# Fitting a nanobody to the helix and strand of a UPF0102 protein

A histidine is the landmark of this site, sitting on a strand beside an aspartate and close to a helix. The target is UPF0102 protein EDD77_10779 from Eubacteriales, possibly a single domain of it, and the binder is a 117-residue nanobody. Nothing here is measured: structures and binding effects alike are computed predictions.

Target sequence: MNTQDTGRRGEAAAARYYMNRGYKLLDHNYKTRQGELDLVLQKGELVVIAEVKTRAENAWYRPQEAVTRAKQRRILLAAQSYLQTNGLLEKMIRFDVVEALTLPQGGFAIHCIRDAFQA

Starting nanobody: QVQLQESGGGLVQPGGSLRLSCAASGSISDDYNMGWYRQAPGKQREPVAISFGIGITNYAEPVKGRFTISRDNAQNKVYLQMNSLKPEDTAVYYCWLRDLVTGEQSWGQGTQVTVSS

The two are predicted to dock like this:
């Protein structure tokens, strides 16, 4: 299993984590010239934009690695584009970071950092 | 450059069924999000059924239980089975895909579905 397949499987696991909690997946891998969005999800009036990081199991002892400010800016620009194009600018928006930690037996442990940064 | 062409639209009575088909000009795979959008007169284009490359399928609430999307990657086709059709399903239906590697989108020309009592 190569790194791209693992990253995609981590994104699928993250999406299922939200869907099991009543969210609907609106989009996956939305790209613009300024940035990209891994997952766009909705539950009622809340739209969640989730950045998914796939990590090895041993990453648990590292300092919590936030999305860099440069990456945050690119996510915010891509989010604005998505929300405008899809008529969602009036919704409540939350930006999450989701860690998908690979497990020795296969699969992922999901750690969701809700509201990890703001616009 | 993937080109899309829909077929299978038409006029149908309420309660009837239609099967839409979308042929892609190139290979399709799990590297694409694919699906169907529709646009009713005077309304914005809206998603109907999306098959995401990560193996998740979503349906718009009004069509859940009545519509089924499926892919045939071997034949480069996407289908929308539409059952129990209602007048509010009347719209132009568009096939859509987005390449997960490049982010580029492709749209079909659209096929009219009219549900008339």
């Amino acid at each position: 299993m190569n790194t791209q397949d693992t990253g995609r499987r981590g994104e699928a696991a993250a999406a299922r984590y939200y869907m099991n909690r009543g969210y609907k997946l609106l989009d996956h891998n939305y790209k613009t010239r300024q940035g990209e969005l891994d997952l766009v999800l909705q539950k009622g009036e809340l739209v969640v934009i989730a950045e998914v990081k796939t990590r090895a199991e041993n990453a648990w002892y590292r300092p919590q690695e936030a999305v860099t400010r440069a990456k945050q800016r690119r996510i915010l620009l891509a989010a604005q584009s998505y929300l405008q194009t899809n008529g969602l600018l009036e919704k409540m928006i939350r930006f999450d970071v989701v860690e998908a930690l690979t497990l020795p037996q296969g699969g992922f442990a999901i750690h969701c950092i809700r509201d990890a940064f703001q616009a | 450059q993937v080109q899309l062409q829909e077929s299978g639209g038409g006029l149908v009575q309420p309660g009837g069924s239609l099967r839409l088909s979308c042929a892609a000009s190139g290979s399709i795979s799990d590297d694409y999000n694919m699906g169907w959008y529709r646009q009713a007169p005077g309304k914005q284009r809206e998603p109907v059924a999306i098959s995401f490359g990560i193996g998740i399928t979503n349906y718009a609430e009004p069509v859940k239980g009545r519509f089924t999307i499926s892919r045939d990657n071997a034949q480069n086709k996407v289908y929308l089975q539409m059952n129990s059709l209602k007048p509010e399903d009347t719209a132009v239906y568009y096939c859509w895909l987005r390449d997960l590697v490049t982010g580029e989108q492709s749209w079909g020309q659209g096929t009219q579905v009219t549900v008339s009592s």

Numbering runs sequentially along each chain and follows no antibody scheme. The target's helix presents Arg8, Glu11, Ala12, Ala15, Arg16 and Met19, while its strand runs from Lys24 through that histidine, His28, to Lys31. Substitutions are always in the binder, and each mutant is made from and compared with the current lead, the best design so far.

## The loops along the strand

The first mutant combines N33H, F52Y, G55S and R98S. Here's what the set does to this binder: it sharply lowers predicted affinity. In the lead, the binder's Asn33 hydrogen bonds to the backbone of target His28, Phe52 rests on target Leu25, Leu26 and Asp27, and the Gly55 backbone bonds to target Arg16. The binder's Arg98 forms a salt bridge with target Asp27, which serine cannot reproduce. The mutant has no reliable modelled pose, however, and no single substitution can be blamed.

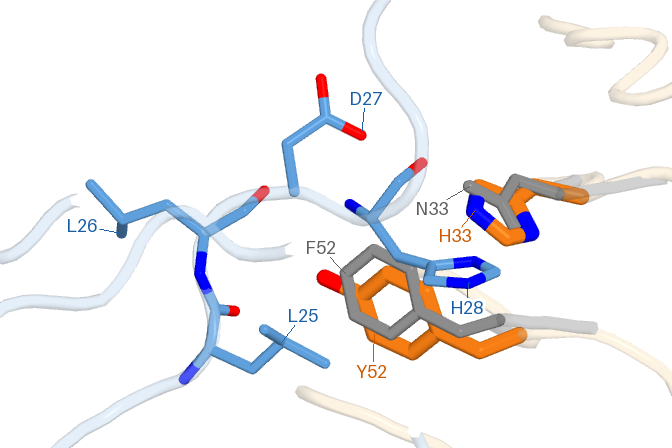
F52Y and N33H, overlaid on the earlier design's pose near target Leu25, Leu26, Asp27 and His28, with old side chains gray, new ones orange and target residues blue. Each close-up shows one of several predicted models, with close polar atoms joined by dashes; the discussion ignores those that don't recur across predictions.

Next come G53N, N58Y, T102S and G103L. Per the model, binding moves steeply downward relative to the current lead. Of the original binder residues, only Asn58 is well engaged, lying against target Lys24 and hydrogen bonding to the backbone of target Leu25. Tyrosine may be too large there, or the loops may need the flexibility of their glycines. With no dependable pose, both ideas remain guesses.

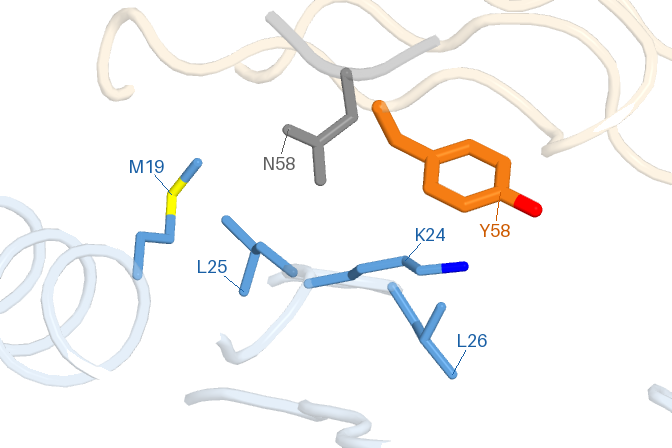
N58Y beside target Met19, Lys24, Leu25 and Leu26.

## The end of CDR2

Following Y59D, the binder is predicted to bind more strongly. The binder's Tyr59 only grazes target Lys24, whereas Asp59 makes a backbone hydrogen bond to it. Elsewhere, binder Leu100 loses its packing against target His28. A negative charge near a lysine is plausibly helpful, although no salt bridge appears. This mutant becomes the current lead.

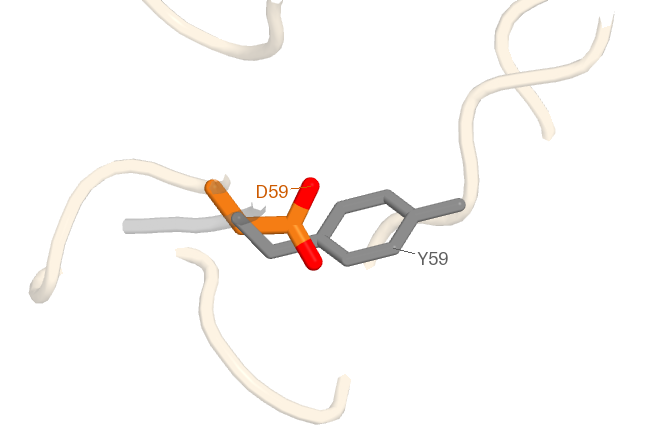
Y59D, with no target residue near enough to be drawn.

The N58S mutant, set against that lead, is a stronger binder in the model. Serine keeps the hydrogen bond to the backbone of target Leu25 and gives up asparagine's packing against target Lys24. We can infer that the bond is the useful part, and that a short hydroxyl side chain may supply it more comfortably. N58S is carried forward.

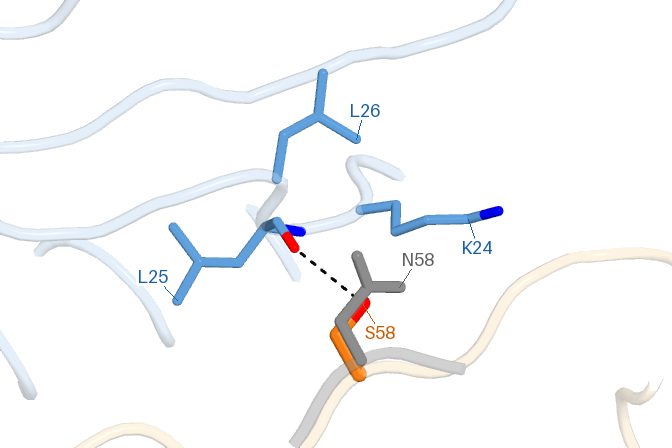
N58S next to target Lys24, Leu25 and Leu26.

## The helix face and its surroundings

Under F52I, I54V, T57V and D59A together, predicted binding is far worse. In the lead, the binder's Phe52 covers target Leu25 through His28, and Ile54 sits against target Ala12 and His28. Binder Thr57 and Asp59 make only glancing contact. Shrinking both hydrophobic side chains could leave the interface underfilled, but the mutant cannot be placed with confidence and the individual effects are unknown.

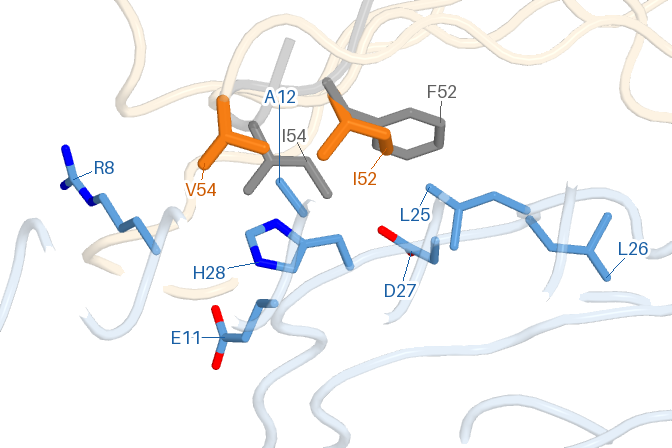
F52I and I54V among target Arg8, Glu11, Ala12 and Leu25 through His28.

Now take D30S, N33S, I56V and V101T. Here's what they do to this binder: they raise its computed affinity. Binder positions 30 and 33 give up hydrogen bonds to target Arg8 and His28, respectively, and neither serine makes a lasting contact. Binder Val56 still touches target Arg16 and Met19 but no longer reaches Leu25, while Thr101 gains a backbone hydrogen bond to target Lys31.

Neighbouring residues adjust too. The binder's Ile54 adds packing against target Arg8 and Glu11, and the Gly55 backbone bonds to target Arg16. Closer seating on the helix may explain the gain, though it cannot be assigned to one substitution. All four enter the current lead.

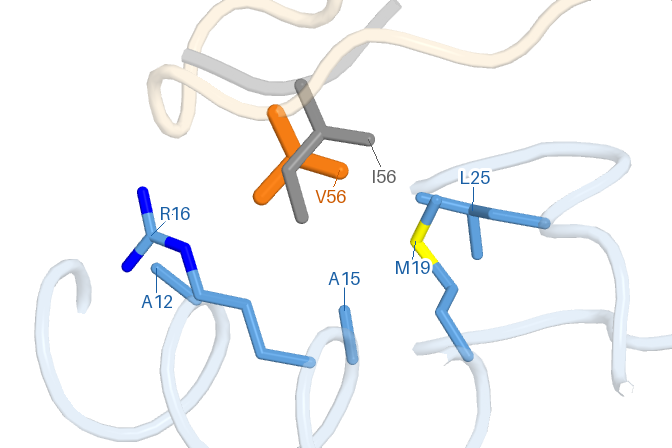
I56V facing target Ala12, Ala15, Arg16, Met19 and Leu25.

With I54F, modelled binding moves a long way downward from the current lead. The binder's Ile54 fits among target Arg8, Glu11, Ala12 and His28, where helix meets strand. With phenylalanine, no trustworthy pose emerges. The likely lesson is that this space accepts a branched aliphatic side chain but has no room for a rigid ring.

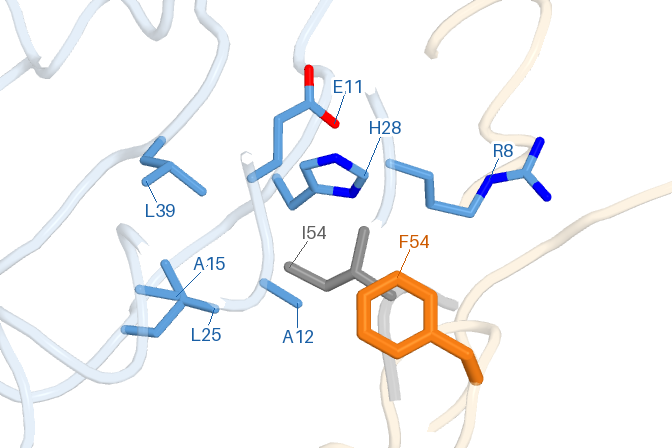
I54F, overlaid on the earlier design's pose, among target Arg8, Glu11, Ala12, Ala15, Leu25, His28 and Leu39.

Following T102D in CDR3, the binder is expected to bind about as strongly as before. Threonine and aspartate both just brush target Lys31. An opposite charge nearby evidently offers little when the side chains do not engage, and the lead keeps Thr102.

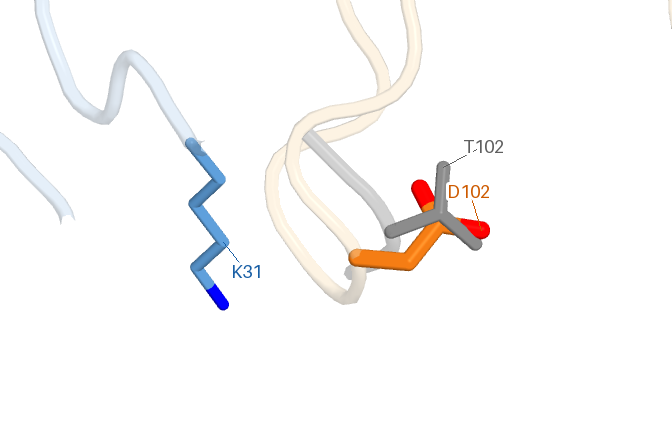
T102D near target Lys31.

The V56I mutant, which restores the starting residue, is a stronger predicted binder than the current lead. Binder Val56 contacts target Arg16 and Met19, and isoleucine extends that contact to Ala15 and Leu25. Its extra carbon appears to fill the hydrophobic patch between helix and strand. This suggests that the earlier group of four gained in spite of I56V: a favourable set can hide an unfavourable member. Ile56 is carried forward.

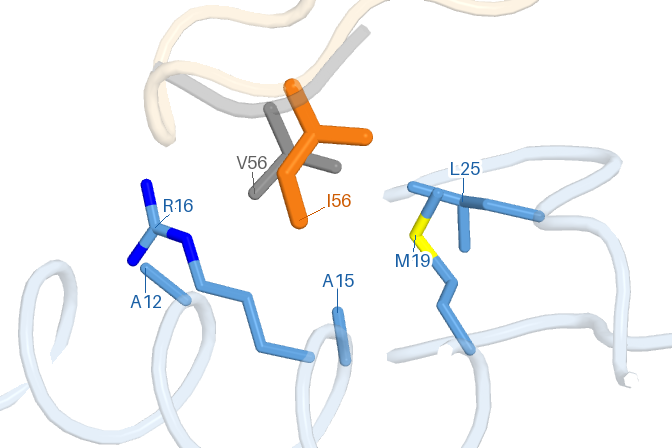
V56I facing target Ala12, Ala15, Arg16, Met19 and Leu25.

## Around the target's Arg8 and His28

Under L100F, computed binding is much worse. The binder's Leu100 lies against target Arg8, His28 and Asn29, and its backbone hydrogen bonds to Arg8. Phenylalanine keeps His28 and Asn29 but loses Arg8, with its backbone bonding to target Lys31 instead. The ring seems to shift CDR3 away from the arrangement that leucine allows.

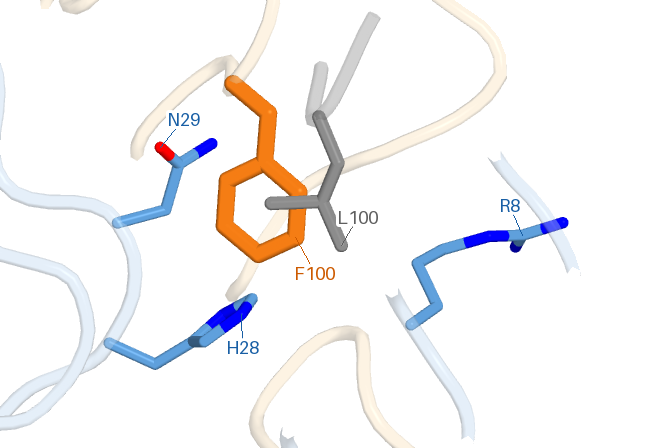
L100F beside target Arg8, His28 and Asn29.

The next mutant carries D31G, F52Q, R98Y and T101L. Here's what that combination does: it greatly lowers predicted affinity. It removes the salt bridges from binder Asp31 to target Arg8 and from binder Arg98 to target Asp27. It also puts a polar amide where binder Phe52 covers the strand, and replaces the lightly engaged Thr101. Losing the charge pairs and the ring is a plausible cause, but no credible pose results and their shares cannot be separated.

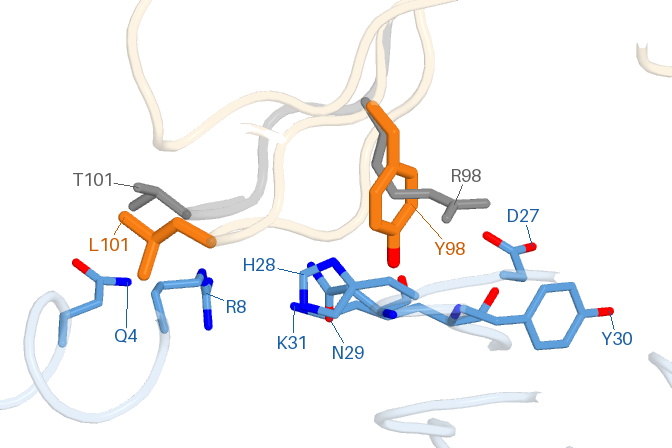
R98Y and T101L, overlaid on the earlier design's pose, near target Gln4, Arg8 and Asp27 through Lys31.

Per the model, S33D sends binding far below that of the current lead. The binder's Ser33 scarcely meets target His28, whereas aspartate packs against it and hydrogen bonds to it. But the new carboxylate also lies close to target Asp27, and binder Leu100 loses its bond to target Arg8 and its packing on Asn29. Repulsion between like charges, together with a disturbed CDR3, probably outweighs the added contact.

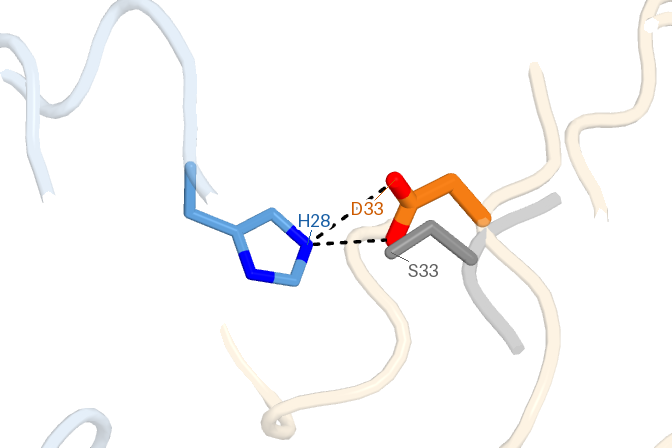
S33D next to target His28.

Following L100W, the binder is predicted to bind much more weakly. Tryptophan still packs against target Arg8, His28 and Asn29, but the backbone bond to Arg8 disappears. Binder Arg98 also loses its bond to the target's His28 backbone, and binder Ile56 leaves target Leu25. New contacts from binder Phe52 to target Leu26 and from binder Thr101 to target Lys31 do not appear to compensate. Both aromatic replacements at position 100 lose the same bond to Arg8, suggesting that bulk here distorts the fit.

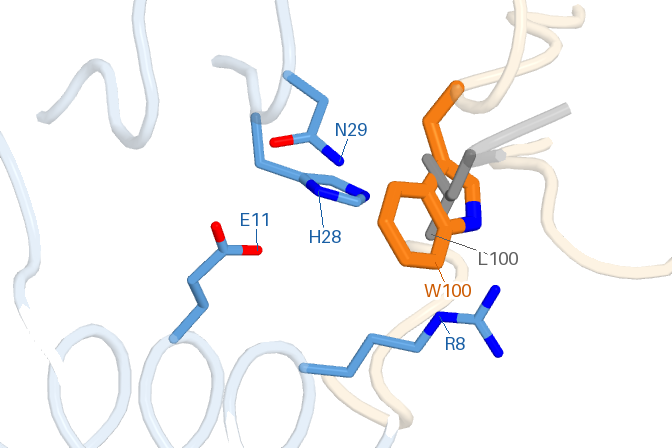
L100W among target Arg8, Glu11, His28 and Asn29.

## The rim of the interface

The S58T mutant, set against the current lead, is a roughly equivalent binder in the model. Either hydroxyl side chain hydrogen bonds to the backbone of target Leu25, and threonine's extra methyl group seems to make little difference. The lead keeps Ser58.

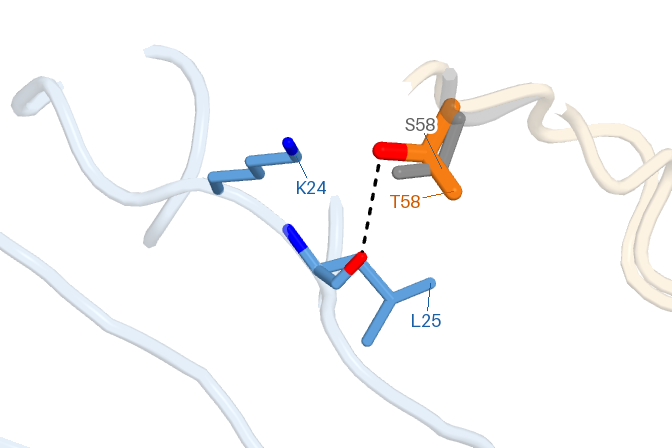
S58T beside target Lys24 and Leu25.

Under G103Y, predicted binding is worse. The binder's Gly103 hardly reaches target Lys31, while tyrosine packs against Asn29 and Lys31 and hydrogen bonds to Asn29. Meanwhile, binder Leu100 loses contact with target His28. The new contacts at the edge may come at the expense of the centre, or the loop may need glycine's flexibility.

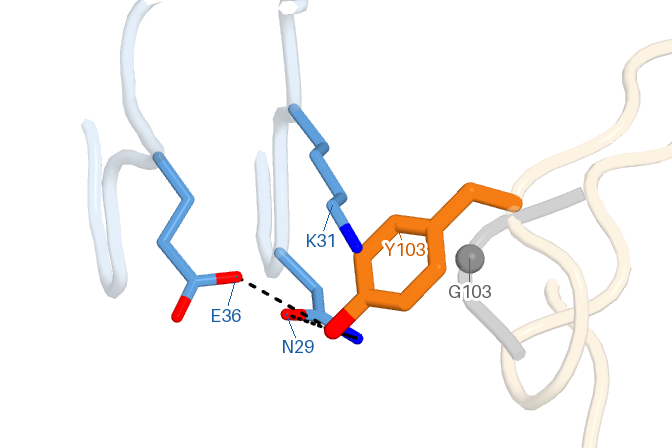
G103Y near target Asn29, Lys31 and Glu36.

Consider S33N, D59Y, T101V and E104R, three returns to starting residues and a charge reversal. Here's what they do to this binder: they lower modelled affinity by a wide margin. Binder Asn33 regains its bond to the backbone of target His28, Tyr59 and Val101 skim target Lys24 and Lys31, and position 104 has no stable contact with either charge. Binder Phe52 and Arg98 pick up target Leu26 and Tyr30, respectively, but Leu100 again loses its bond to target Arg8. That loss may contribute, although the contacts do not fully explain so large a drop.

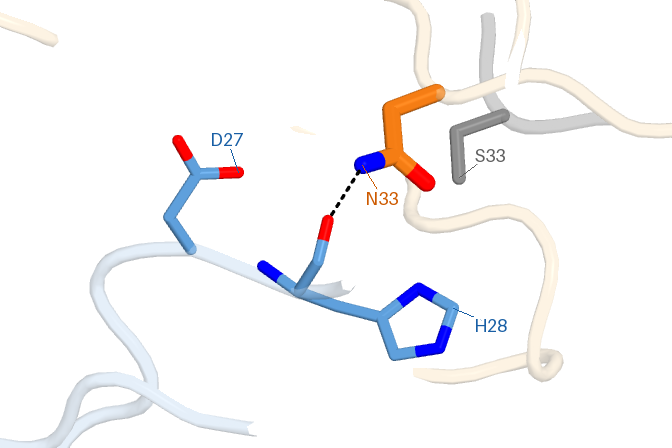
S33N beside target Asp27 and His28.

## The whole interface

The best design overall is the lead reached with V56I. It differs from the start by D30S, N33S, N58S, Y59D and V101T. Its modelled interface is confident, and its predicted binding is far better than that of the starting nanobody.

Final nanobody: QVQLQESGGGLVQPGGSLRLSCAASGSISSDYSMGWYRQAPGKQREPVAISFGIGITSDAEPVKGRFTISRDNAQNKVYLQMNSLKPEDTAVYYCWLRDLTTGEQSWGQGTQVTVSS

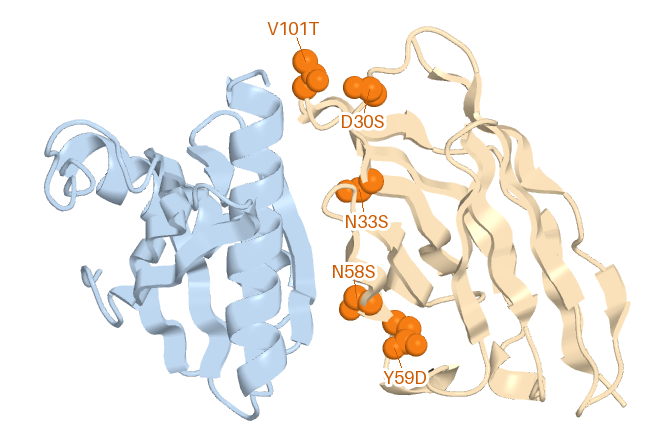
The whole final complex, with the target pale blue, the binder pale orange and side chains that differ from the start as orange spheres.

What does this target want from a binder? The predictions favor fitted aliphatic side chains: Ile54 between the target's helix and His28, Ile56 reaching from the helix to target Leu25, and Leu100 against target Arg8, His28 and Asn29, with its backbone bonded to Arg8. At binder position 58 they favor serine or threonine, bonding to the backbone of target Leu25.

The favored design also keeps Phe52 over the strand and pairs binder Asp31 with target Arg8 and binder Arg98 with target Asp27. These three binder residues are changed only in groups, so their individual importance is inferred. Aspartate is preferred to tyrosine at binder position 59, even though it holds no steady contact in the final model.

The predictions argue against aromatic rings at binder positions 54, 100 and 103, against shortening Ile56 to valine, and against a negative charge at binder position 33, next to target Asp27. They also discourage adding contacts that disturb Leu100's fit against the target's Arg8 and His28.